Substitutions in a nanobody against a Eubacterium capsid cement protein

The target was the capsid cement protein from Eubacterium, possibly a single domain of it.

Target sequence: MAKIGISINQSPVVVGVSAADIADGRMKGVKFDTSGKIVICSTAGEAAAGILIVQGDKDVKAGEEVTVQIKDIGYAKAGAAIKAGDLVAVDADGTFKTAAASQFIVGMAVTEAKAAGSVFQIQLIKGGYVPGASA

Starting nanobody: QVQLVESGGGLVQAGGSLRLSCTASGYTFGALVMAWYRQAPGKERELVAAIFESGNKVYADSVKGRFTISRDNTKNTVSLQMDSLKPEDTAVYYCNALMPTELPGAYGRFWGQGTQVTVSS

Structure prediction before any mutation:
């Protein structure tokens, strides 16, 4: 009995190739660059593909394969205090903060983060942007 | 214009049950998240339970095993079954939904006006 290849997205993760060296990238928001490689999000509120998974605090080297969580509940690193139930977006360093107007909603915080550097659980949504202030 | 209408609050003795309901009126699209929050006097509003479009459910630790969230997407209704109620569950309960707006790609949070739940000791 032979096992035939299964769908790429049977799990909440995908594998990508890092575009650059990444220090301290664990649990930060990532996107694909124009070449289809993984980069840490670097603009507050930009659309993120998911959350970088790295075992421990190991650095990632350019060209290395990395795992990105793209759905379900994951662990995320906060850049500021976040309350459970907040909608969250990436900040310019790839950490997460409460989403502001016009920012991409990466997900909803399931647990709180008490301060910058805290780890919290996020339900990934990726449903759209928070409306602008005049909306 | 979207409006959320809560019902089912009231006064109940400790150990009793209540079922809260919330329906989005004027809405034609399904919500990505429907949730219940609560705010007790002198406290910050806190998430009680959420149910996502995927069917995933999350609960505050203080209500796990006692509260059950459910939704009916065909009616844009979310319900919260609250069993084994305690005096510390006394609060105003707010329905919340993350729904599309008229702006392409924009999702807004919509809040109900709240319904009082009072649990007597």
């Amino acid at each position: 009995m032979a096992k035939i290849g299964i769908s790429i997205n049977q799990s909440p993760v995908v594998v990508g190739v890092s575009a650059a060296d990444i220090a301290d990238g664990r649990m930060k928001g990532v996107k694909f660059d124009t070449s289809g490689k993984i980069v840490i999000c670097s603009t507050a509120g930009e659309a993120a593909a998911g959350i970088l998974i790295v075992q421990g605090d190991k650095d990632v080297k350019a060209g290395e394969e990395v795992t990105v969580q793209i759905k379900d509940i994951g662990y995320a690193k906060a850049g500021a205090a976040i309350k459970a139930g907040d909608l969250v977006a990436v900040d310019a360093d790839g950490t997460f903060k409460t989403a502001a107007a016009s920012q991409f909603i990466v997900g909803m915080a399931v647990t709180e983060a008490k301060a910058a550097g805290s780890v919290f659980q996020i339900q990934l949504i990726k449903g759209g942007y928070v409306p602008g202030a005049s909306a | 214009q979207v409006q959320l209408v809560e019902s089912g609050g009231g006064l109940v003795q400790a150990g009793g049950s209540l079922r809260l309901s919330c329906t989005a009126s004027g809405y034609t699209f399904g919500a990505l998240v429907m949730a219940w929050y609560r705010q007790a006097p002198g406290k910050e509003r806190e998430l009680v339970a959420a149910i996502f479009e995927s069917g995933n459910k999350v609960y505050a630790d203080s209500v796990k095993g006692r509260f059950t969230i459910s939704r009916d997407n065909t009616k844009n209704t979310v319900s919260l079954q609250m069993d084994s109620l305690k005096p510390e569950d006394t609060a105003v309960y707010y329905c919340n939904a993350l729904m599309p707006t008229e702006l392409p790609g924009a999702y807004g949070r919509f809040w109900g006006q709240g319904t009082q739940v009072t649990v007597s000791s």

All structures and binding effects described here were predicted by computation, and none was measured.

1. The first mutant carried Y107->V in the binder's CDR3 (numbering is sequential along each chain), and its predicted affinity was higher than the starting design's. Valine gave up tyrosine's hydrogen bond to the backbone of target G127, but stayed against G127 and G128, kept the main-chain hydrogen bond with Y129 and reached I105. Binder V33 gained contact with target I125, while binder A106 lost target P131. A compact, branched side chain may have suited this nonpolar spot better. This mutant became the working design.

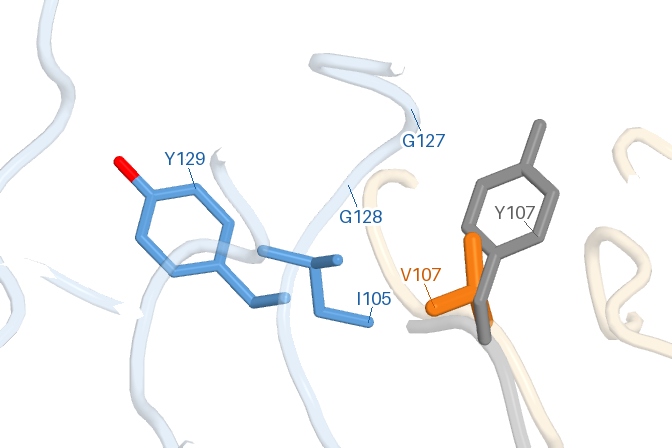
Y107->V with target I105, G127, G128 and Y129, showing the old side chain in gray, the new in orange and the target's residues in blue. The close-ups each come from a single predicted structure, whose polar contacts are dashed; a bond that most other predictions lack is treated as absent in the text.

2. F52->A in CDR2 and R109->G in CDR3 together came out far behind the working design in the prediction. Phenylalanine had covered target M108, Q123 and I125, whereas alanine met only I73 in a shifted pose. Glycine lost arginine's contact with target L87 and its hydrogen bond to the G85 backbone. Binder V33 also left target M108 and I125. Removing two large side chains probably cost too much packing, though their shares could not be separated.

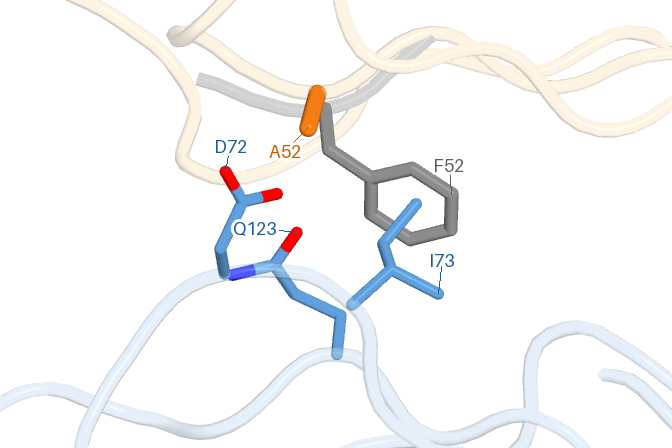
F52->A with target D72, I73 and Q123, the old binder overlaid on the new pose.

3. G105->H in CDR3 was predicted to be harmless, with no gain either. Both residues made the same main-chain hydrogen bond with target Y129. Such a bond needs no particular side chain, which probably explains the tolerance. The working design kept glycine.

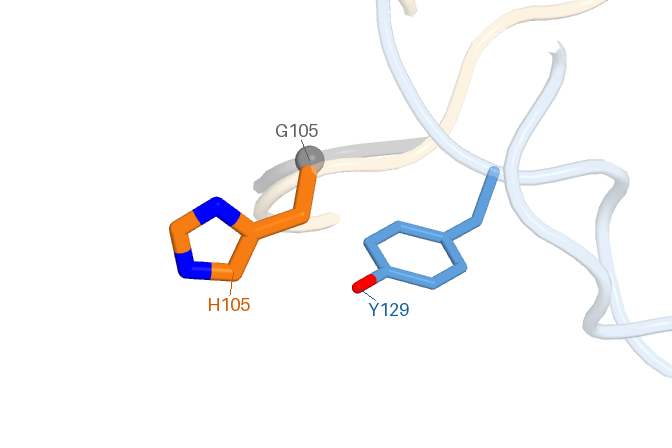
G105->H with target Y129.

4. With F52->R and V107->N, predicted affinity was far lower. No reliable binding arrangement emerged, so there were no new contacts to interpret. Phenylalanine had rested on target M108, Q123 and I125, and valine on target I105, G127 and G128. Charged and polar groups are costly to bury against such largely nonpolar surfaces, and either substitution could have been responsible.

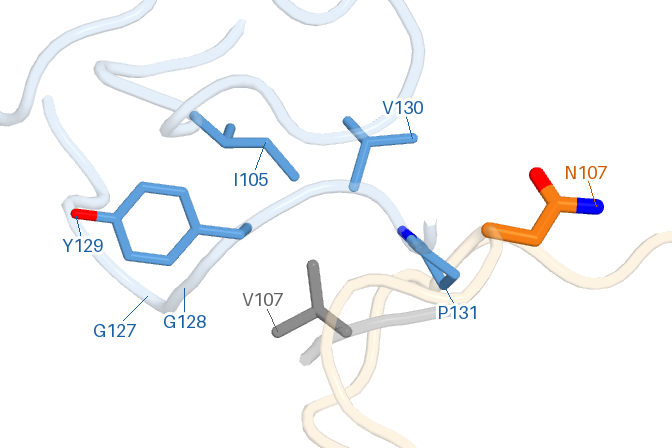
V107->N overlaid on the earlier pose, with target I105, G127, G128, Y129, V130 and P131.

5. The predicted effect of N56->W in CDR2 was strongly negative. Asparagine had formed a hydrogen bond with target Q123; tryptophan lay against target I73 instead, and binder V33 lost contact with target I125. The new hydrophobic contact apparently could not replace a small, well-placed polar group.

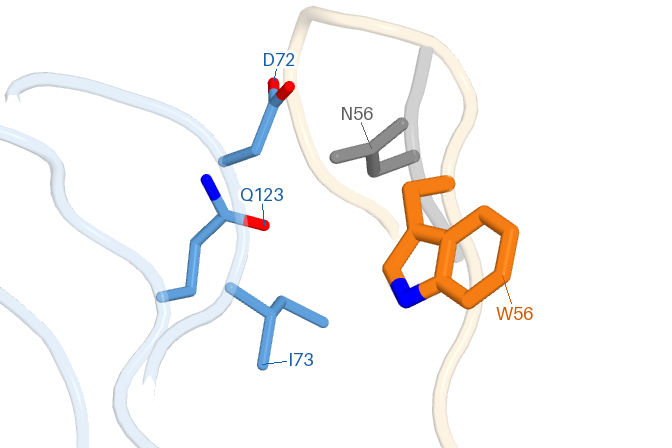
N56->W with target D72, I73 and Q123.

6. A mutant combining L98->F and G105->N, both in CDR3, fell far behind in the prediction. Leucine had touched target L87 and I125, but phenylalanine retained only L87, and binder V107 lost target I105. Asparagine preserved the main-chain bond with target Y129. The contacts therefore pointed toward binder position 98, although the pair did not isolate it.

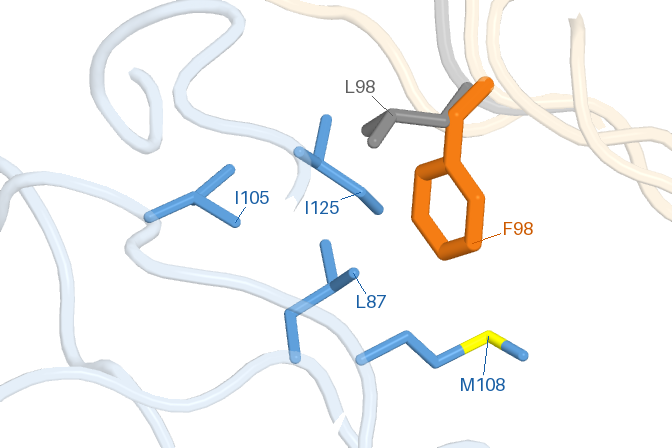
L98->F with target L87, I105, M108 and I125.

7. L98->Y alone was predicted to be very harmful. Tyrosine kept target L87, exchanged I125 for M108 and added a hydrogen bond to the G85 backbone, while binder R109 lost its contact with target L87. The ring may have fitted less well than leucine and disturbed its neighbor. An added hydrogen bond did not guarantee a better design.

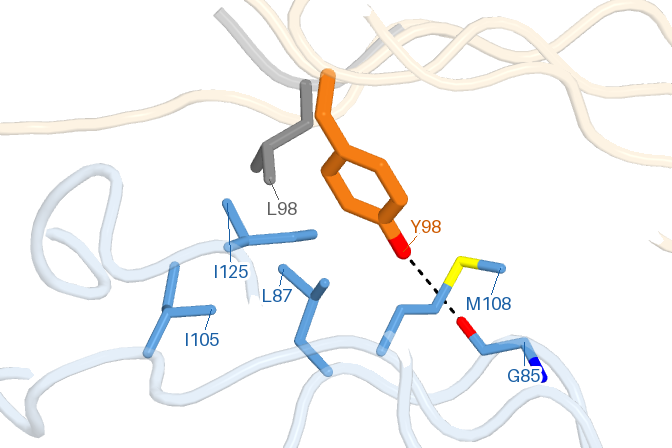
L98->Y with target G85, L87, I105, M108 and I125.

8. V33->I in CDR1 and S54->D in CDR2 came out ahead in the prediction, and both entered the working design. Isoleucine met the same target residues as valine, M108 and I125, with a larger nonpolar side chain. Serine had made no lasting contact, whereas aspartate formed a hydrogen bond with target Q123, despite lying near the similarly charged target D72. Binder L32 traded target G127 for K126, and binder F52 and L98 lost target I125. The benefit could have come from fuller packing, the new bond or both.

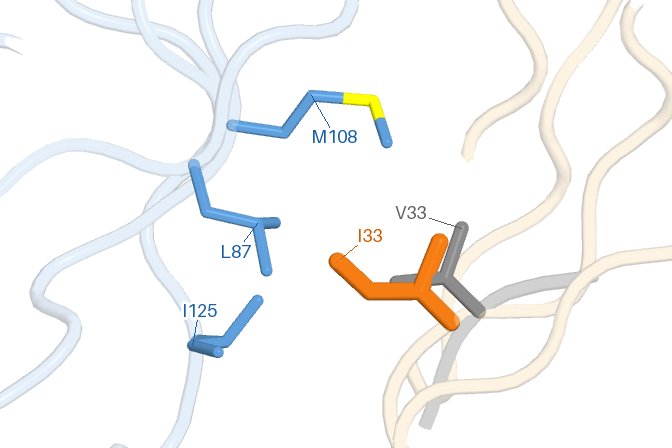
V33->I with target L87, M108 and I125.

9. M34->N in CDR1 left predicted affinity about the same. Neither residue made a persistent contact with the target, consistent with a position that contributed little directly to the interface. Methionine was retained.

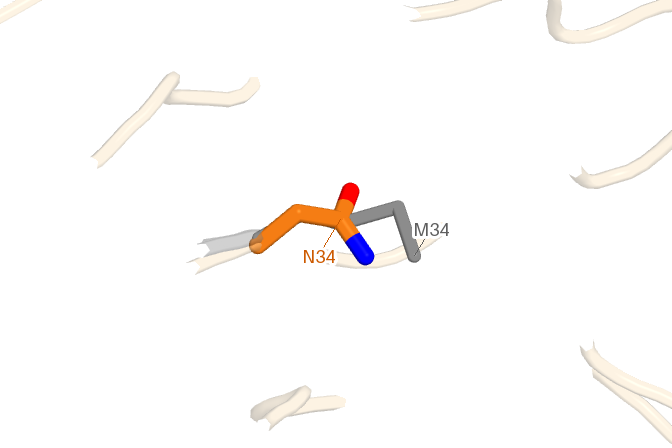
M34->N, with no target residue near enough to draw.

10. Pairing N56->H with L98->T had a large negative predicted effect. Asparagine had by now been hydrogen-bonded to both target D72 and Q123; histidine kept only the Q123 bond and leaned on I73. Binder D54 also lost its bond to target Q123. Threonine merely grazed target L87, where leucine had contacted L87 and I105. A disrupted polar network and thinner hydrophobic packing were both plausible causes.

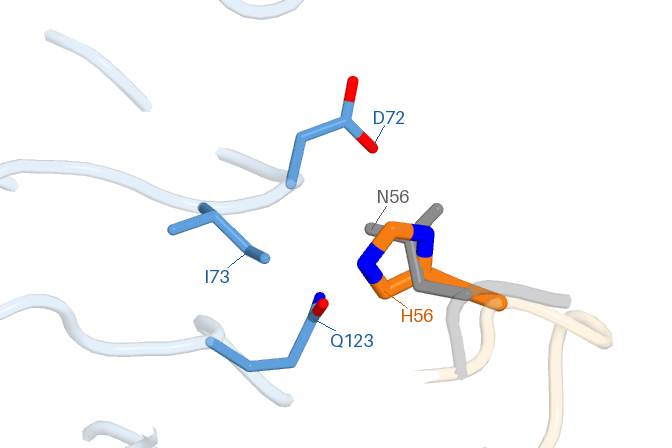
N56->H with target D72, I73 and Q123.

11. After D54->I, predicted affinity was much lower. Isoleucine removed the like-charge pairing with target D72, which it only brushed, but could not hydrogen-bond to target Q123. Binder N56 lost its bond to target D72 as well. The polar network was apparently worth more than relief from the repulsion.

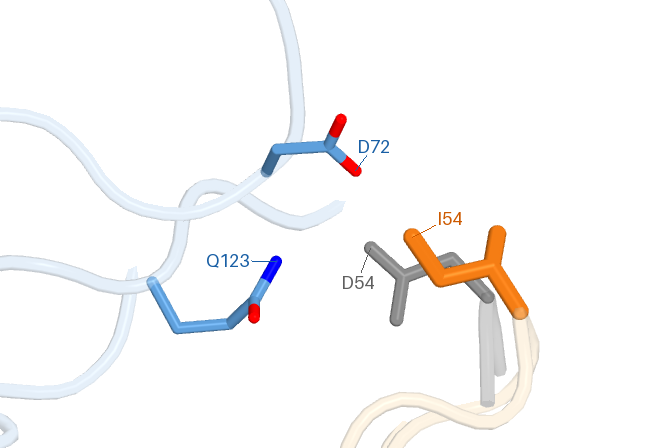
D54->I with target D72 and Q123.

12. L32->P in CDR1, together with R109->F, was predicted to be severely harmful. The nanobody could not be placed on the target with confidence. Leucine had contacted target I125 and K126, while arginine had lain against target L87 and bonded to the G85 backbone. Proline may have distorted the loop, and a phenylalanine side chain cannot donate that hydrogen bond, but neither explanation could be checked.

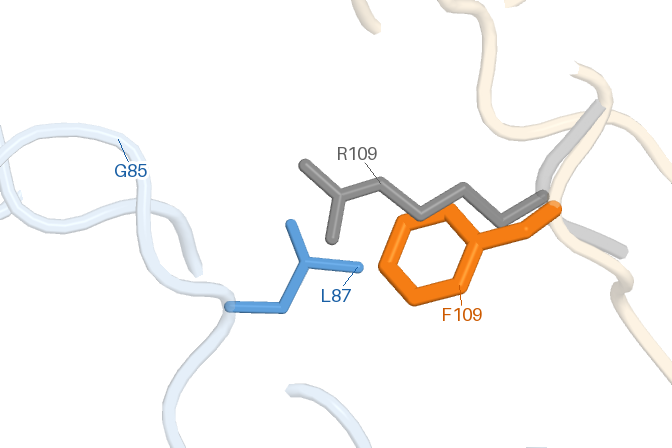
R109->F overlaid on the earlier pose, with target G85 and L87.

13. The mutant with I33->L and R109->F finished far behind in the prediction. Leucine kept target M108 but lost I125, which binder F52 and L98 now touched. Phenylalanine stayed against target L87 without arginine's bond to G85. Both mutants carrying F109 fared poorly, casting suspicion on it, but each had another substitution that could have contributed.

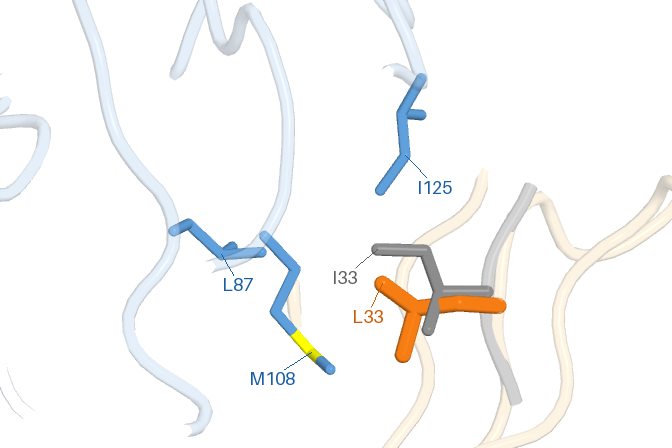
I33->L with target L87, M108 and I125.

14. For L32->Y in CDR1 with A106->Y in CDR3, the predicted effect was positive. Binder Y32 kept leucine's contacts with target I125 and K126. Alanine had scarcely reached target Y129, whereas binder Y106 lay against both target Y129 and P131. Aromatic rings pack well against proline and other rings, making position 106 the likelier source of the gain, though it was not tested alone. Both tyrosines joined the working design.

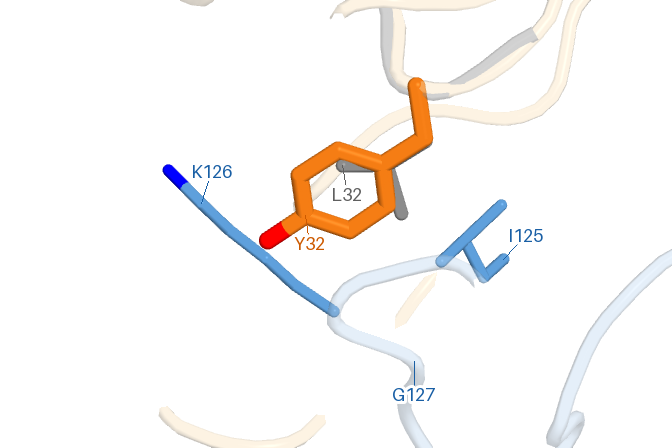
L32->Y with target I125, K126 and G127.

15. Y32->E and Y106->M together were neutral in the prediction. Glutamate lost target I125, stayed against K126 and formed hydrogen bonds with the backbone of K126 and G127. Methionine preserved the contacts with target Y129 and P131, while binder L98 lost target L87. The new bonds may have offset lost packing, and neither ring appeared indispensable. The working design kept its tyrosines.

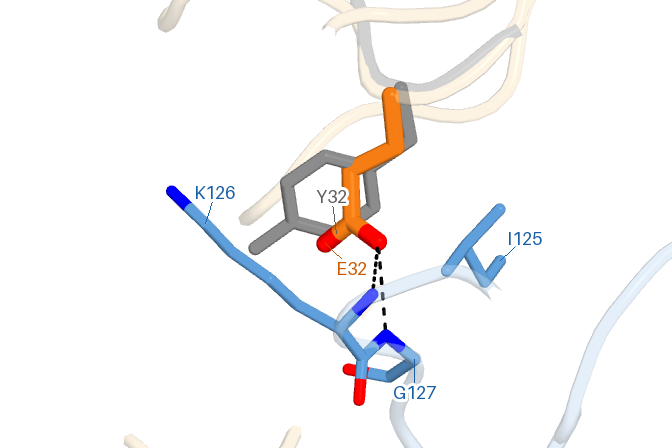
Y32->E with target I125, K126 and G127.

16. N56->H, this time alone, lowered predicted affinity. Histidine rested against target I73 and made neither of asparagine's hydrogen bonds to D72 and Q123. Binder D54 lost its bond to target Q123, and binder E53 its salt bridge with target K126. As with tryptophan, a larger ring seemed a poor replacement for the small amide, and here the disruption extended along CDR2.

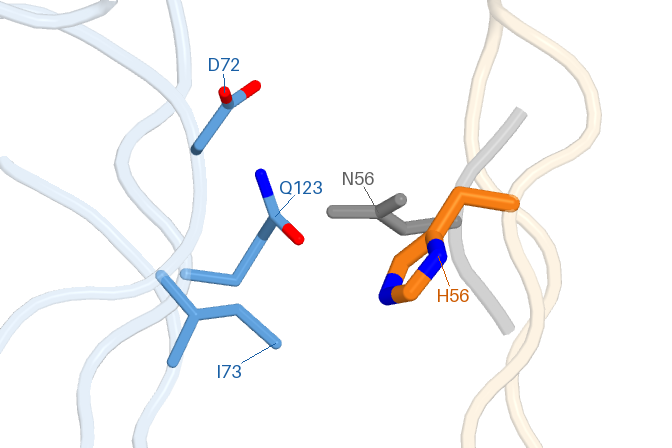
N56->H beside target D72, I73 and Q123.

17. Predicted affinity was far lower with V58->E in CDR2 and G105->R, and the modelled complex was too uncertain to read. Valine had contacted target V110, so glutamate may have put a charge against a nonpolar patch. Binder position 105, whose main chain bonded to target Y129, had tolerated histidine, but that did not establish that it would accept arginine.

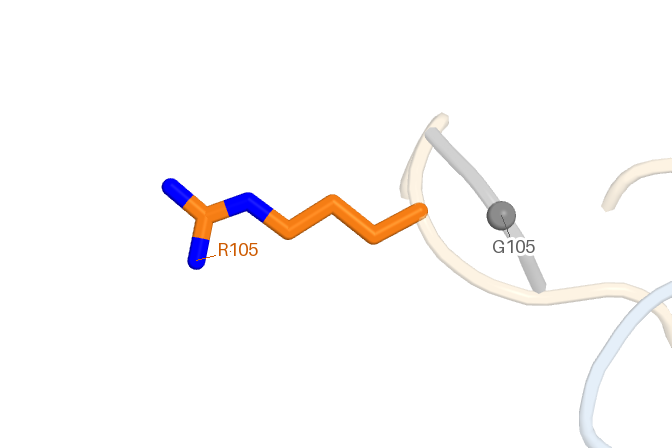
G105->R overlaid on the earlier pose, with no target residue near enough to draw.

18. L98->F on its own came out behind in the prediction. Leucine had contacted only target L87 in this working design, whereas phenylalanine reached L87, I105, I125 and V130. These broader contacts did not explain the loss. Together with the tyrosine result, the outcome suggested that leucine's shape suited the site better than an aromatic ring.

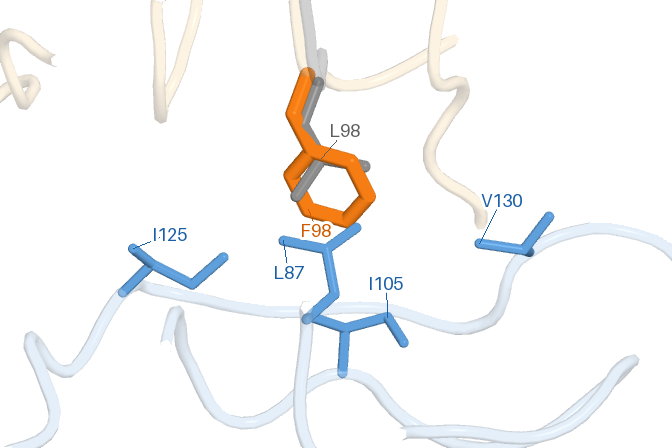
L98->F with target L87, I105, I125 and V130.

The best design overall was mutant 14, which carried L32->Y, V33->I, S54->D, A106->Y and Y107->V. It came out far ahead of the starting nanobody in the prediction, with a confidently modelled interface.

Final sequence: QVQLVESGGGLVQAGGSLRLSCTASGYTFGAYIMAWYRQAPGKERELVAAIFEDGNKVYADSVKGRFTISRDNTKNTVSLQMDSLKPEDTAVYYCNALMPTELPGYVGRFWGQGTQVTVSS

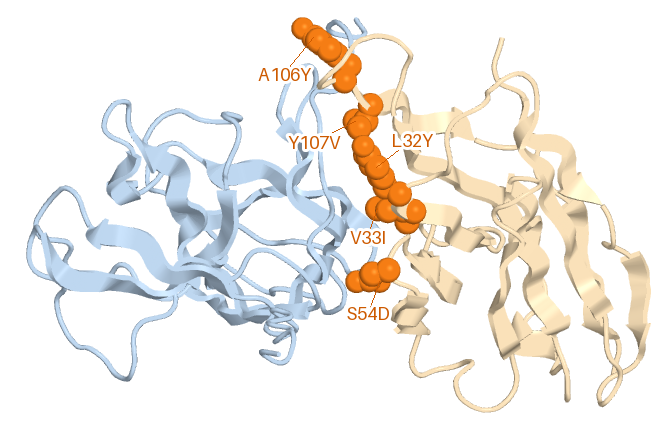
The final complex, with the target in pale blue, the binder in pale orange and side chains differing from the start as orange spheres.

Against this target, the predictions favored well-fitted hydrophobic side chains over the nonpolar surface: binder I33 on target M108 and I125, binder F52 on target M108, binder V58 on target V110 and binder L98 on target L87. Beside that surface they favored small polar groups, with binder D54 and N56 hydrogen-bonded to target Q123, and N56 also to target D72.

Along the target loop from G128 to P131, the preferred CDR3 paired the main chain of positions 105 and 107 with target Y129, using a compact valine at 107 and a larger tyrosine or methionine at 106. Binder position 32 accommodated tyrosine or glutamate beside target K126, which formed a salt bridge with binder E53. The framework contributed too, although it was never varied: binder Y37 and L47 met target G85, and binder E44 paired with target K83.

The predictions argued against aromatic rings at binder positions 56 and 98 and against isoleucine at 54. On evidence from paired substitutions only, they also disfavored replacing binder F52 or R109, putting proline at 32, and adding polar or charged side chains at 58, 98 or 107. Extra contacts alone were a poor guide, and the favored designs combined suitable side-chain shape with an intact polar network.